Client: A tyrosine, set between an alanine and a proline in a loop, stands out at this site. The target is a c-type cytochrome from Burkholderiaceae, possibly just one domain, and the binder is a nanobody.

The target sequence is GNCGSCHTPSGVGFQEKALDEGGAAFLSGAPIDNWFASNLTGEHNTGLGRWSEADLAQFLKTGANRHATAFGSMVSVINHSTQALTDDDLTAMSHYLKSLPAAGGTGAPPYRDDPKATQAVLLRPANDAGAKVYTAYCMHCHGTDGKAFAPLLAPLAGNPNVLEHDATSLINVTLNGSETLVIGGVPSAYPMPAFANQLNDRQIADVLTFMRAGWNNGAPAVQAEAVAKLRKATEAAR

The starting nanobody is QVQLQESGGGLVQAGGSLRLSCAASGNTSGLDHMGWYRQAPGKEREFVAAIAIGGLTGYADSVKGRFTISRDNAKNTVYLQMNSLKPEDTAVYYCASIGIDYWGQGTQVTVSS

The two are predicted to dock like this:
Amino acid sequence: GNCGSCHTPSGVGFQEKALDEGGAAFLSGAPIDNWFASNLTGEHNTGLGRWSEADLAQFLKTGANRHATAFGSMVSVINHSTQALTDDDLTAMSHYLKSLPAAGGTGAPPYRDDPKATQAVLLRPANDAGAKVYTAYCMHCHGTDGKAFAPLLAPLAGNPNVLEHDATSLINVTLNGSETLVIGGVPSAYPMPAFANQLNDRQIADVLTFMRAGWNNGAPAVQAEAVAKLRKATEAAR
Amino acid sequence: QVQLQESGGGLVQAGGSLRLSCAASGNTSGLDHMGWYRQAPGKEREFVAAIAIGGLTGYADSVKGRFTISRDNAKNTVYLQMNSLKPEDTAVYYCASIGIDYWGQGTQVTVSS
Repeated sequence: GNCGSCHTPSGVGFQEKALDEGGAAFLSGAPIDNWFASNLTGEHNTGLGRWSEADLAQFLKTGANRHATAFGSMVSVINHSTQALTDDDLTAMSHYLKSLPAAGGTGAPPYRDDPKATQAVLLRPANDAGAKVYTAYCMHCHGTDGKAFAPLLAPLAGNPNVLEHDATSLINVTLNGSETLVIGGVPSAYPMPAFANQLNDRQIADVLTFMRAGWNNGAPAVQAEAVAKLRKATEAAR
Repeated sequence: QVQLQESGGGLVQAGGSLRLSCAASGNTSGLDHMGWYRQAPGKEREFVAAIAIGGLTGYADSVKGRFTISRDNAKNTVYLQMNSLKPEDTAVYYCASIGIDYWGQGTQVTVSS
């Protein structure tokens, strides 16, 4: 497949860098429409550095693994393309992607799980605006430790999409939900529901800030203005 | 409307096994994602295991390797095989649809030491 068309930064200088596998930008993540296509390099936090070859092959086959669940345009890629590849093809693709050097990322040390402080906040959620929203709307599926029932339900703790500093995909999937992964003609992983009609921009910013800081994720806060911008930008699609 | 009926609970010694069943009746279309939850006295209800109609499963860390969720789509029944039971597994176990608010009445599992 043409992984570079979505996952490699584009622009005047970046098109030429995308043709060079050794280039700093190759497959390192990029915005596309109202999503952020994730980093596919060996970078340990936002890329595939913590994924085994088996984890990646499972993701390409089914759209979900112990680290993440597909959303946005990647659902269509899995539903209509990568699930049909043979096990040998998936192994070869996974081996190739895992061979890519680290690029991009946040500069932070490798993610290490640490749920205790966040679980303590969740014991008294009224004292934290993001924890209030999480407890009321999110905790039922994602858990007090952010680990959910991976791969059936997406984890948040250590998830590369949560660690990614560009929050566009998290805002979009929270507002608009995810389409259903359909594997072998039947629904598989549970799709993220849409919250655009249930949560206002401040509530979404607060809960994403909570999740992105929680469980040692250490990602930056999300501002209500960013949520408002994306809510308007995706209004027609809803 | 859907009715979910759990069975198979009971009293068992630590190290033992039980198999819970959850039979669905009524309009069972749309029950693509089913799960087991449990609630011990004085604690919040927690996830145990979930299964998609195509067989994808997920488990809480506390039960991985010991519990197995399965389903028979022809019978509209979901199962939870619980092995190597511990006193900490004592709870009321509920069958539920994920994302749709259908719940069974619960079945008591008591694991004695």

How do they meet?

Consultant: The structures and binding outcomes here are all computed predictions, not measurements. Numbering runs sequentially along each chain, without an antibody scheme. That tyrosine is the target's Tyr190, in a loop stretch from Pro187 to Pro191 that faces the nanobody's CDRs. Another stretch presents Phe149, Pro151, Leu152 and Leu153, making the site largely nonpolar. Each mutant is compared with the parent sequence, meaning the best design so far.

Client: In the nanobody, is histidine 33 to tyrosine, with glycine 99 to asparagine, deleterious to binding?

Consultant: No, the pair is predicted to be advantageous, and this mutant becomes the parent sequence. In CDR1, His33 lies against the target's Leu152, Ala189 and Tyr190 and hydrogen bonds to the Ser188 backbone. Tyr33 keeps all that, adds packing against Ser188 and Pro191, and also bonds to the Ala189 backbone. Position 99 in CDR3 only grazes Tyr190 either way. The contacts point toward the tyrosine, but neither substitution is isolated.

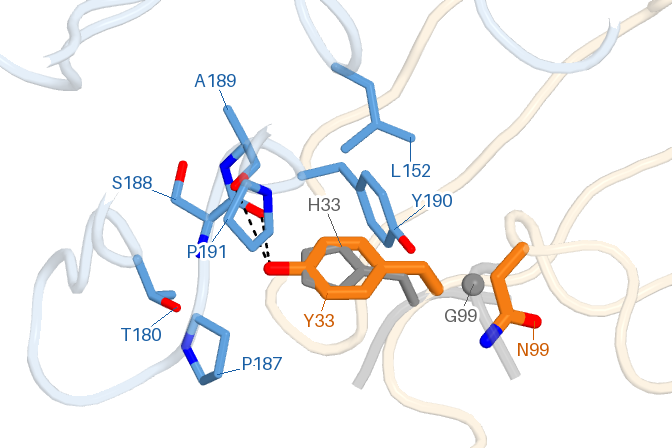
Histidine 33 to tyrosine and glycine 99 to asparagine near the target's Leu152 and Pro187 to Pro191, with old side chains gray, new ones orange and target residues blue. Throughout, dashed lines are the polar contacts of just the one model drawn; the description keeps to bonds found in a majority of the models.

Client: Explain what isoleucine 51 to phenylalanine, with threonine 57 to serine, does to binding.

Consultant: It impairs predicted binding, so the parent sequence stays. Both CDR2 positions only skim the target around Leu152, before and after. A salt bridge from the nanobody's Asp61 to the target's Lys147 disappears, but the contacts give no clear explanation.

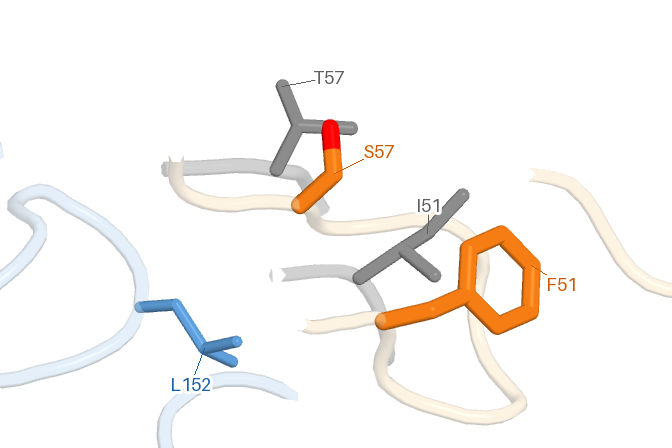
Isoleucine 51 to phenylalanine and threonine 57 to serine, with the target's Leu152.

Client: Does alanine 50 to proline improve binding, or is it a liability?

Consultant: It greatly improves predicted binding and is carried forward. Ala50 in CDR2 hardly reaches the target's Leu152, whereas Pro50 nestles against both Phe149 and Leu152. The nanobody's Phe47 also gains Leu153, and its Ile53 gains Pro187. Proline's compact, rigid ring probably suits this nonpolar patch. The gain comes even though Tyr33 and Ile98 leave Leu152 and the Asp61 salt bridge breaks, so that bridge looks dispensable.

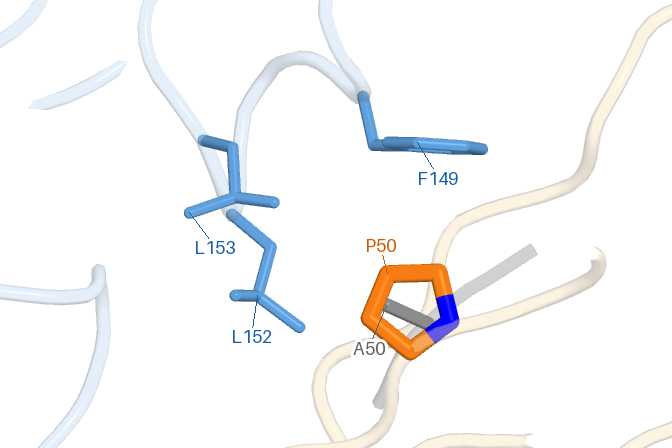
Alanine 50 to proline beside the target's Phe149, Leu152 and Leu153.

Client: Is proline 50 to valine deleterious?

Consultant: Yes, it is predicted to be, and proline stays. Valine keeps the target's Phe149 and Leu152 and adds Leu153, so lost contact is not the explanation. Proline's shape or its restraint on the backbone may matter more than touching additional residues.

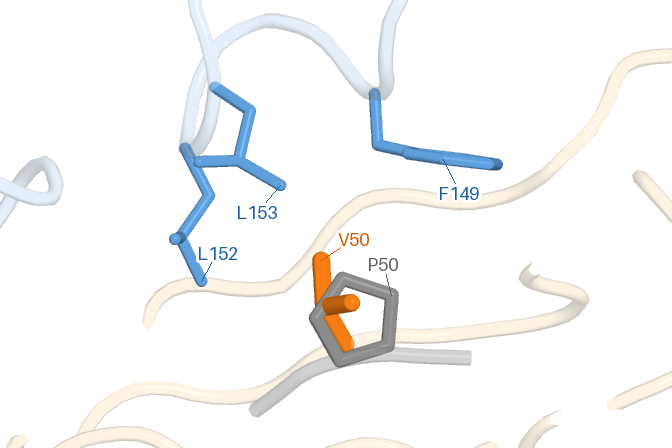
Proline 50 to valine beside the target's Phe149, Leu152 and Leu153.

Client: What does isoleucine 98 to proline do?

Consultant: It severely impairs predicted binding. Both side chains rest on the target's Tyr190, so the contacts don't account for the drop. Proline removes a backbone NH and restricts the chain, which could distort CDR3.

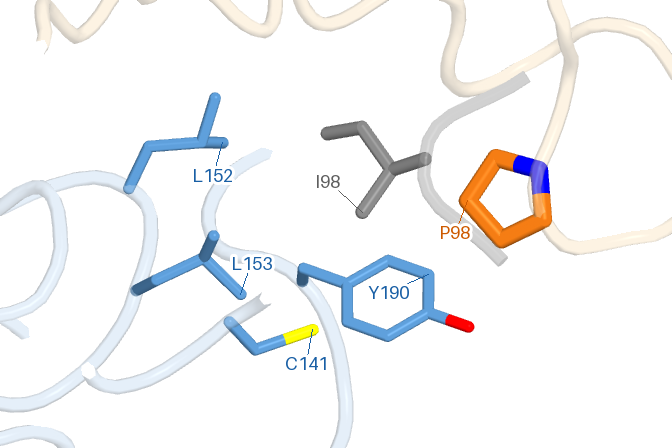
Isoleucine 98 to proline, with the target's Cys141, Leu152, Leu153 and Tyr190.

Client: Is tyrosine 33 to phenylalanine, with proline 50 to tyrosine, an improvement or a liability?

Consultant: It's a major predicted liability. The mutant has no reliable modelled arrangement on the target, so there are no new contacts to read. It removes the hydroxyl that can bond to the target's backbone and puts a large ring where proline meets Phe149 and Leu152. This pair alone cannot say which matters.

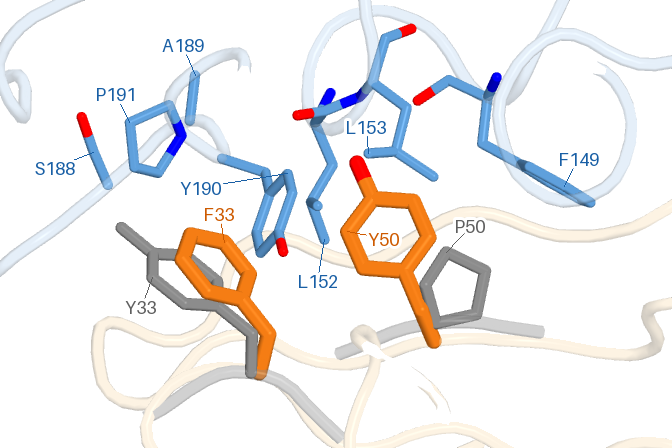
Tyrosine 33 to phenylalanine and proline 50 to tyrosine, laid onto the parent's pose near the target's Phe149, Leu152 and Ser188 to Pro191.

Client: Is tyrosine 33 to phenylalanine deleterious by itself?

Consultant: No, it is predicted to be about neutral, and the parent sequence keeps tyrosine. Phenylalanine loses both backbone hydrogen bonds but still covers the target's Ser188 to Pro191, and adds Pro187. I infer that the ring matters more than the hydroxyl. That also makes Tyr50 the likely cause of the previous mutant's drop.

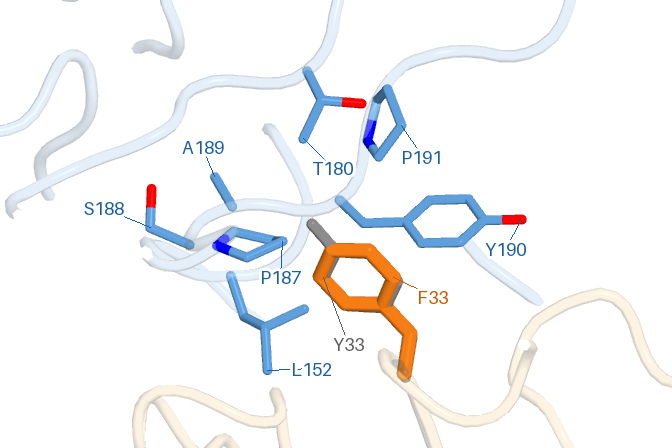
Tyrosine 33 to phenylalanine against the target's Pro187 to Pro191.

Client: Explain the effect of proline 50 to arginine with glycine 54 to arginine.

Consultant: Predicted binding is badly impaired, and no dependable pose emerges. In the parent sequence, Pro50 meets nonpolar side chains, while Gly54 in CDR2 just brushes the target's Val186 and Pro187. Neither setting seems suited to a long, charged residue, though either substitution could be responsible.

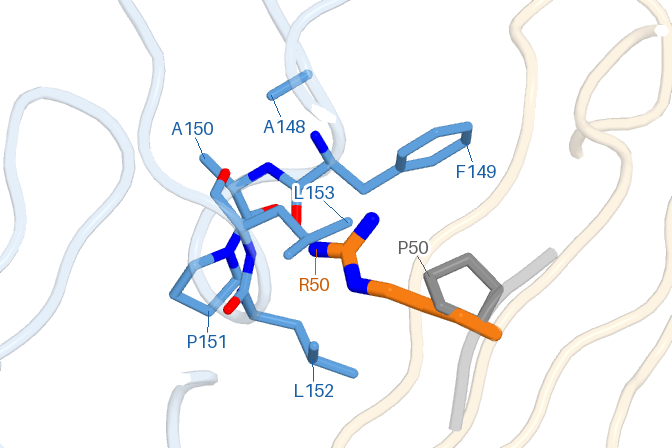
Proline 50 to arginine, laid onto the parent's pose beside the target's Ala148 to Leu153.

Client: Does tyrosine 33 to leucine help or hurt?

Consultant: It's a large liability in the prediction. Leucine keeps the target's Tyr190 and picks up Leu152 and Leu153, but gives up Ser188, Ala189, Pro191 and the hydrogen bonds. The nanobody's Ile98 also loses Tyr190. Being hydrophobic is apparently not enough, and a broad, flat ring seems to fit this loop better.

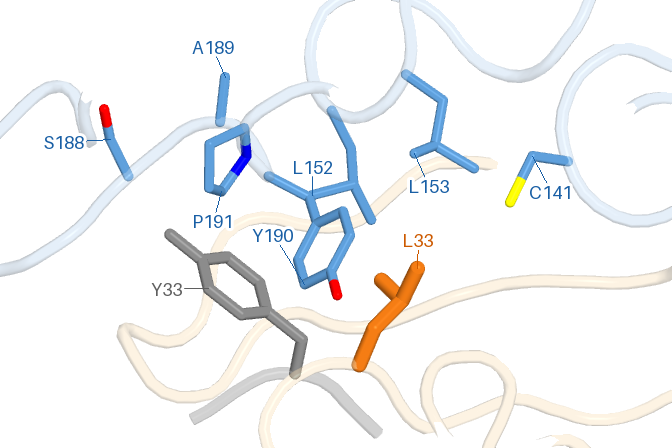
Tyrosine 33 to leucine, with the target's Leu152, Leu153 and Ser188 to Pro191.

Client: Is proline 50 to tryptophan, with isoleucine 53 to tyrosine, deleterious?

Consultant: Yes, strongly so by prediction, and the mutant cannot be placed with confidence. Tryptophan may crowd the target's Phe149 and Leu152, but replacing Ile53, the CDR2 residue that leans on Pro187, could also contribute.

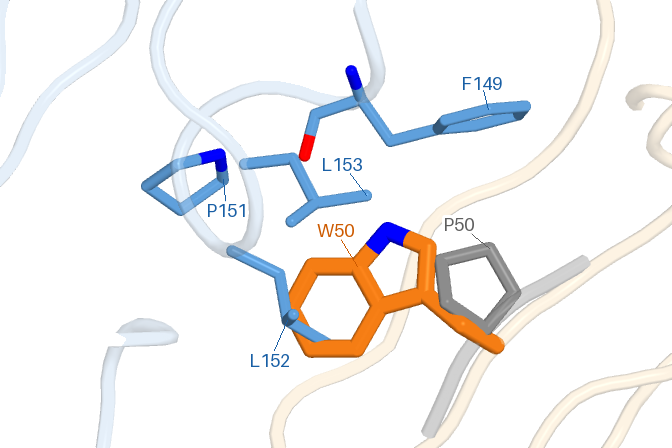
Proline 50 to tryptophan, laid onto the parent's pose near the target's Phe149, Pro151, Leu152 and Leu153.

Client: What does tyrosine 33 to asparagine do to binding?

Consultant: It sharply impairs predicted binding, leaving no trustworthy pose. Asparagine can form hydrogen bonds, but is presumably too small and polar to replace a ring spread across the target's Ser188 to Pro191.

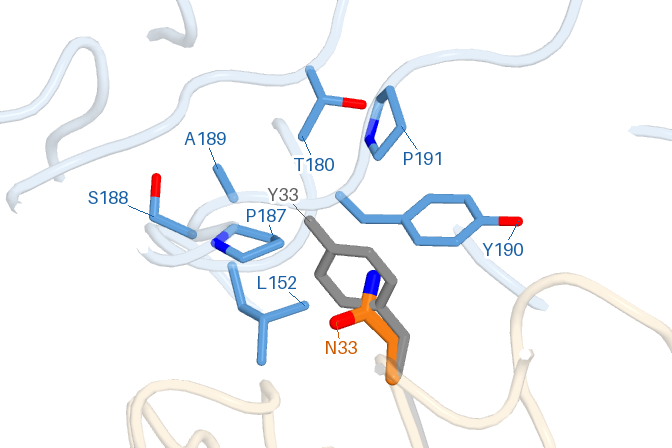
Tyrosine 33 to asparagine, laid onto the parent's pose by the target's Pro187 to Pro191.

Client: Does tyrosine 33 to isoleucine, with isoleucine 53 to methionine, improve binding or weaken it?

Consultant: It is expected to weaken it greatly, and the pose is again uncertain. Losing the ring would fit the leucine and asparagine results, but the change at the nanobody's contact with Pro187 cannot be judged separately.

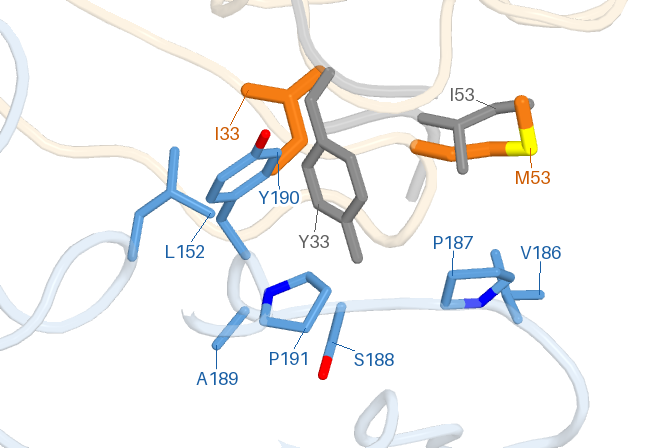
Tyrosine 33 to isoleucine and isoleucine 53 to methionine, with the target's Leu152 and Val186 to Pro191.

Client: Is tyrosine 33 to alanine deleterious?

Consultant: Yes, the predicted loss is large. Of tyrosine's partners on the target, alanine retains only Tyr190, and the hydrogen bonds go. The nanobody's Phe47 also slips off Leu153 as Ile98 picks it up. A methyl group probably leaves too much of the loop uncovered.

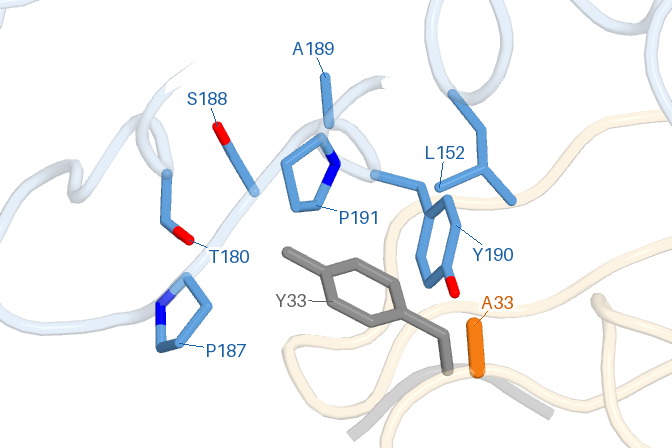
Tyrosine 33 to alanine facing the target's Pro187 to Pro191.

Client: Explain what proline 50 to tryptophan does together with threonine 57 to glutamine.

Consultant: The pair heavily impairs predicted binding and yields no credible pose. The nanobody's Thr57 has only marginal contact with the target's Leu152, so I suspect the tryptophan. Every mutant with a bulky residue at 50 fares this way, though each carries a second substitution.

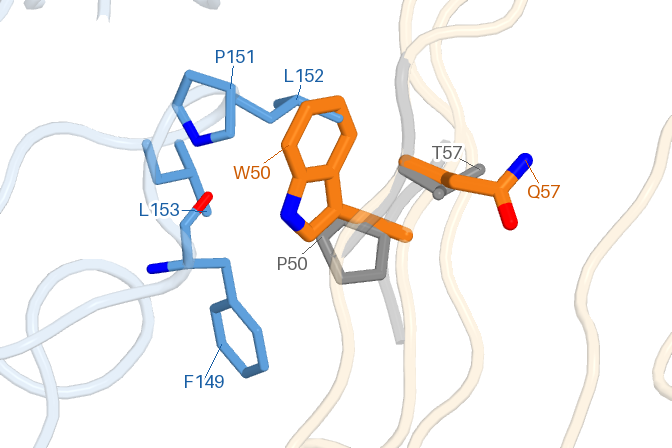
Proline 50 to tryptophan and threonine 57 to glutamine, laid onto the parent's pose near the target's Phe149, Pro151, Leu152 and Leu153.

Client: Does tyrosine 59 to asparagine improve binding, or is it a liability?

Consultant: Neither; it's about neutral in the prediction, and the parent sequence stands. Both side chains at this CDR2 position scarcely meet the target's Phe149, so there is probably little to lose.

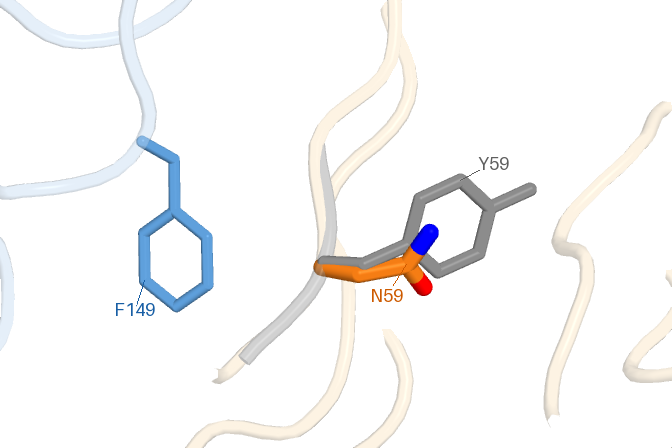
Tyrosine 59 to asparagine near the target's Phe149.

Client: Which design is best overall?

Consultant: The one combining histidine 33 to tyrosine, alanine 50 to proline and glycine 99 to asparagine. It has a confidently modelled interface and is predicted to bind far better than the start.

Its sequence is QVQLQESGGGLVQAGGSLRLSCAASGNTSGLDYMGWYRQAPGKEREFVAPIAIGGLTGYADSVKGRFTISRDNAKNTVYLQMNSLKPEDTAVYYCASINIDYWGQGTQVTVSS

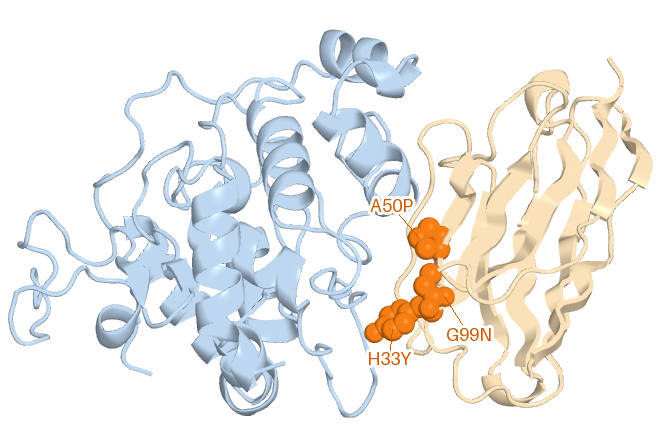
The whole final complex, with the target pale blue, the nanobody pale orange and side chains that differ from the start as orange spheres.

Client: So what does this target want from a binder?

Consultant: The predictions favor close nonpolar packing on two loop stretches. At nanobody position 33 they favor an aromatic ring, tyrosine or phenylalanine, across the target's Ser188 to Pro191, with hydrogen bonds apparently optional. At 50 they favor proline against Phe149 and Leu152, and at 98 isoleucine over proline against Tyr190.

The nanobody's Ile53 on Pro187, framework Phe47 on Phe149 and Leu153, and Leu56 on Pro151, Leu152, Ser188 and Ala189 complete the packing, though none is varied alone. Position 59 tolerates asparagine. The nanobody's Asp61 remains near the target's like-charged Asp145, at an untested cost.

The predictions argue against aliphatic or small polar residues at 33, alanine or valine at 50 and proline at 98. On the evidence of paired substitutions, they also argue against anything bulky or charged at 50.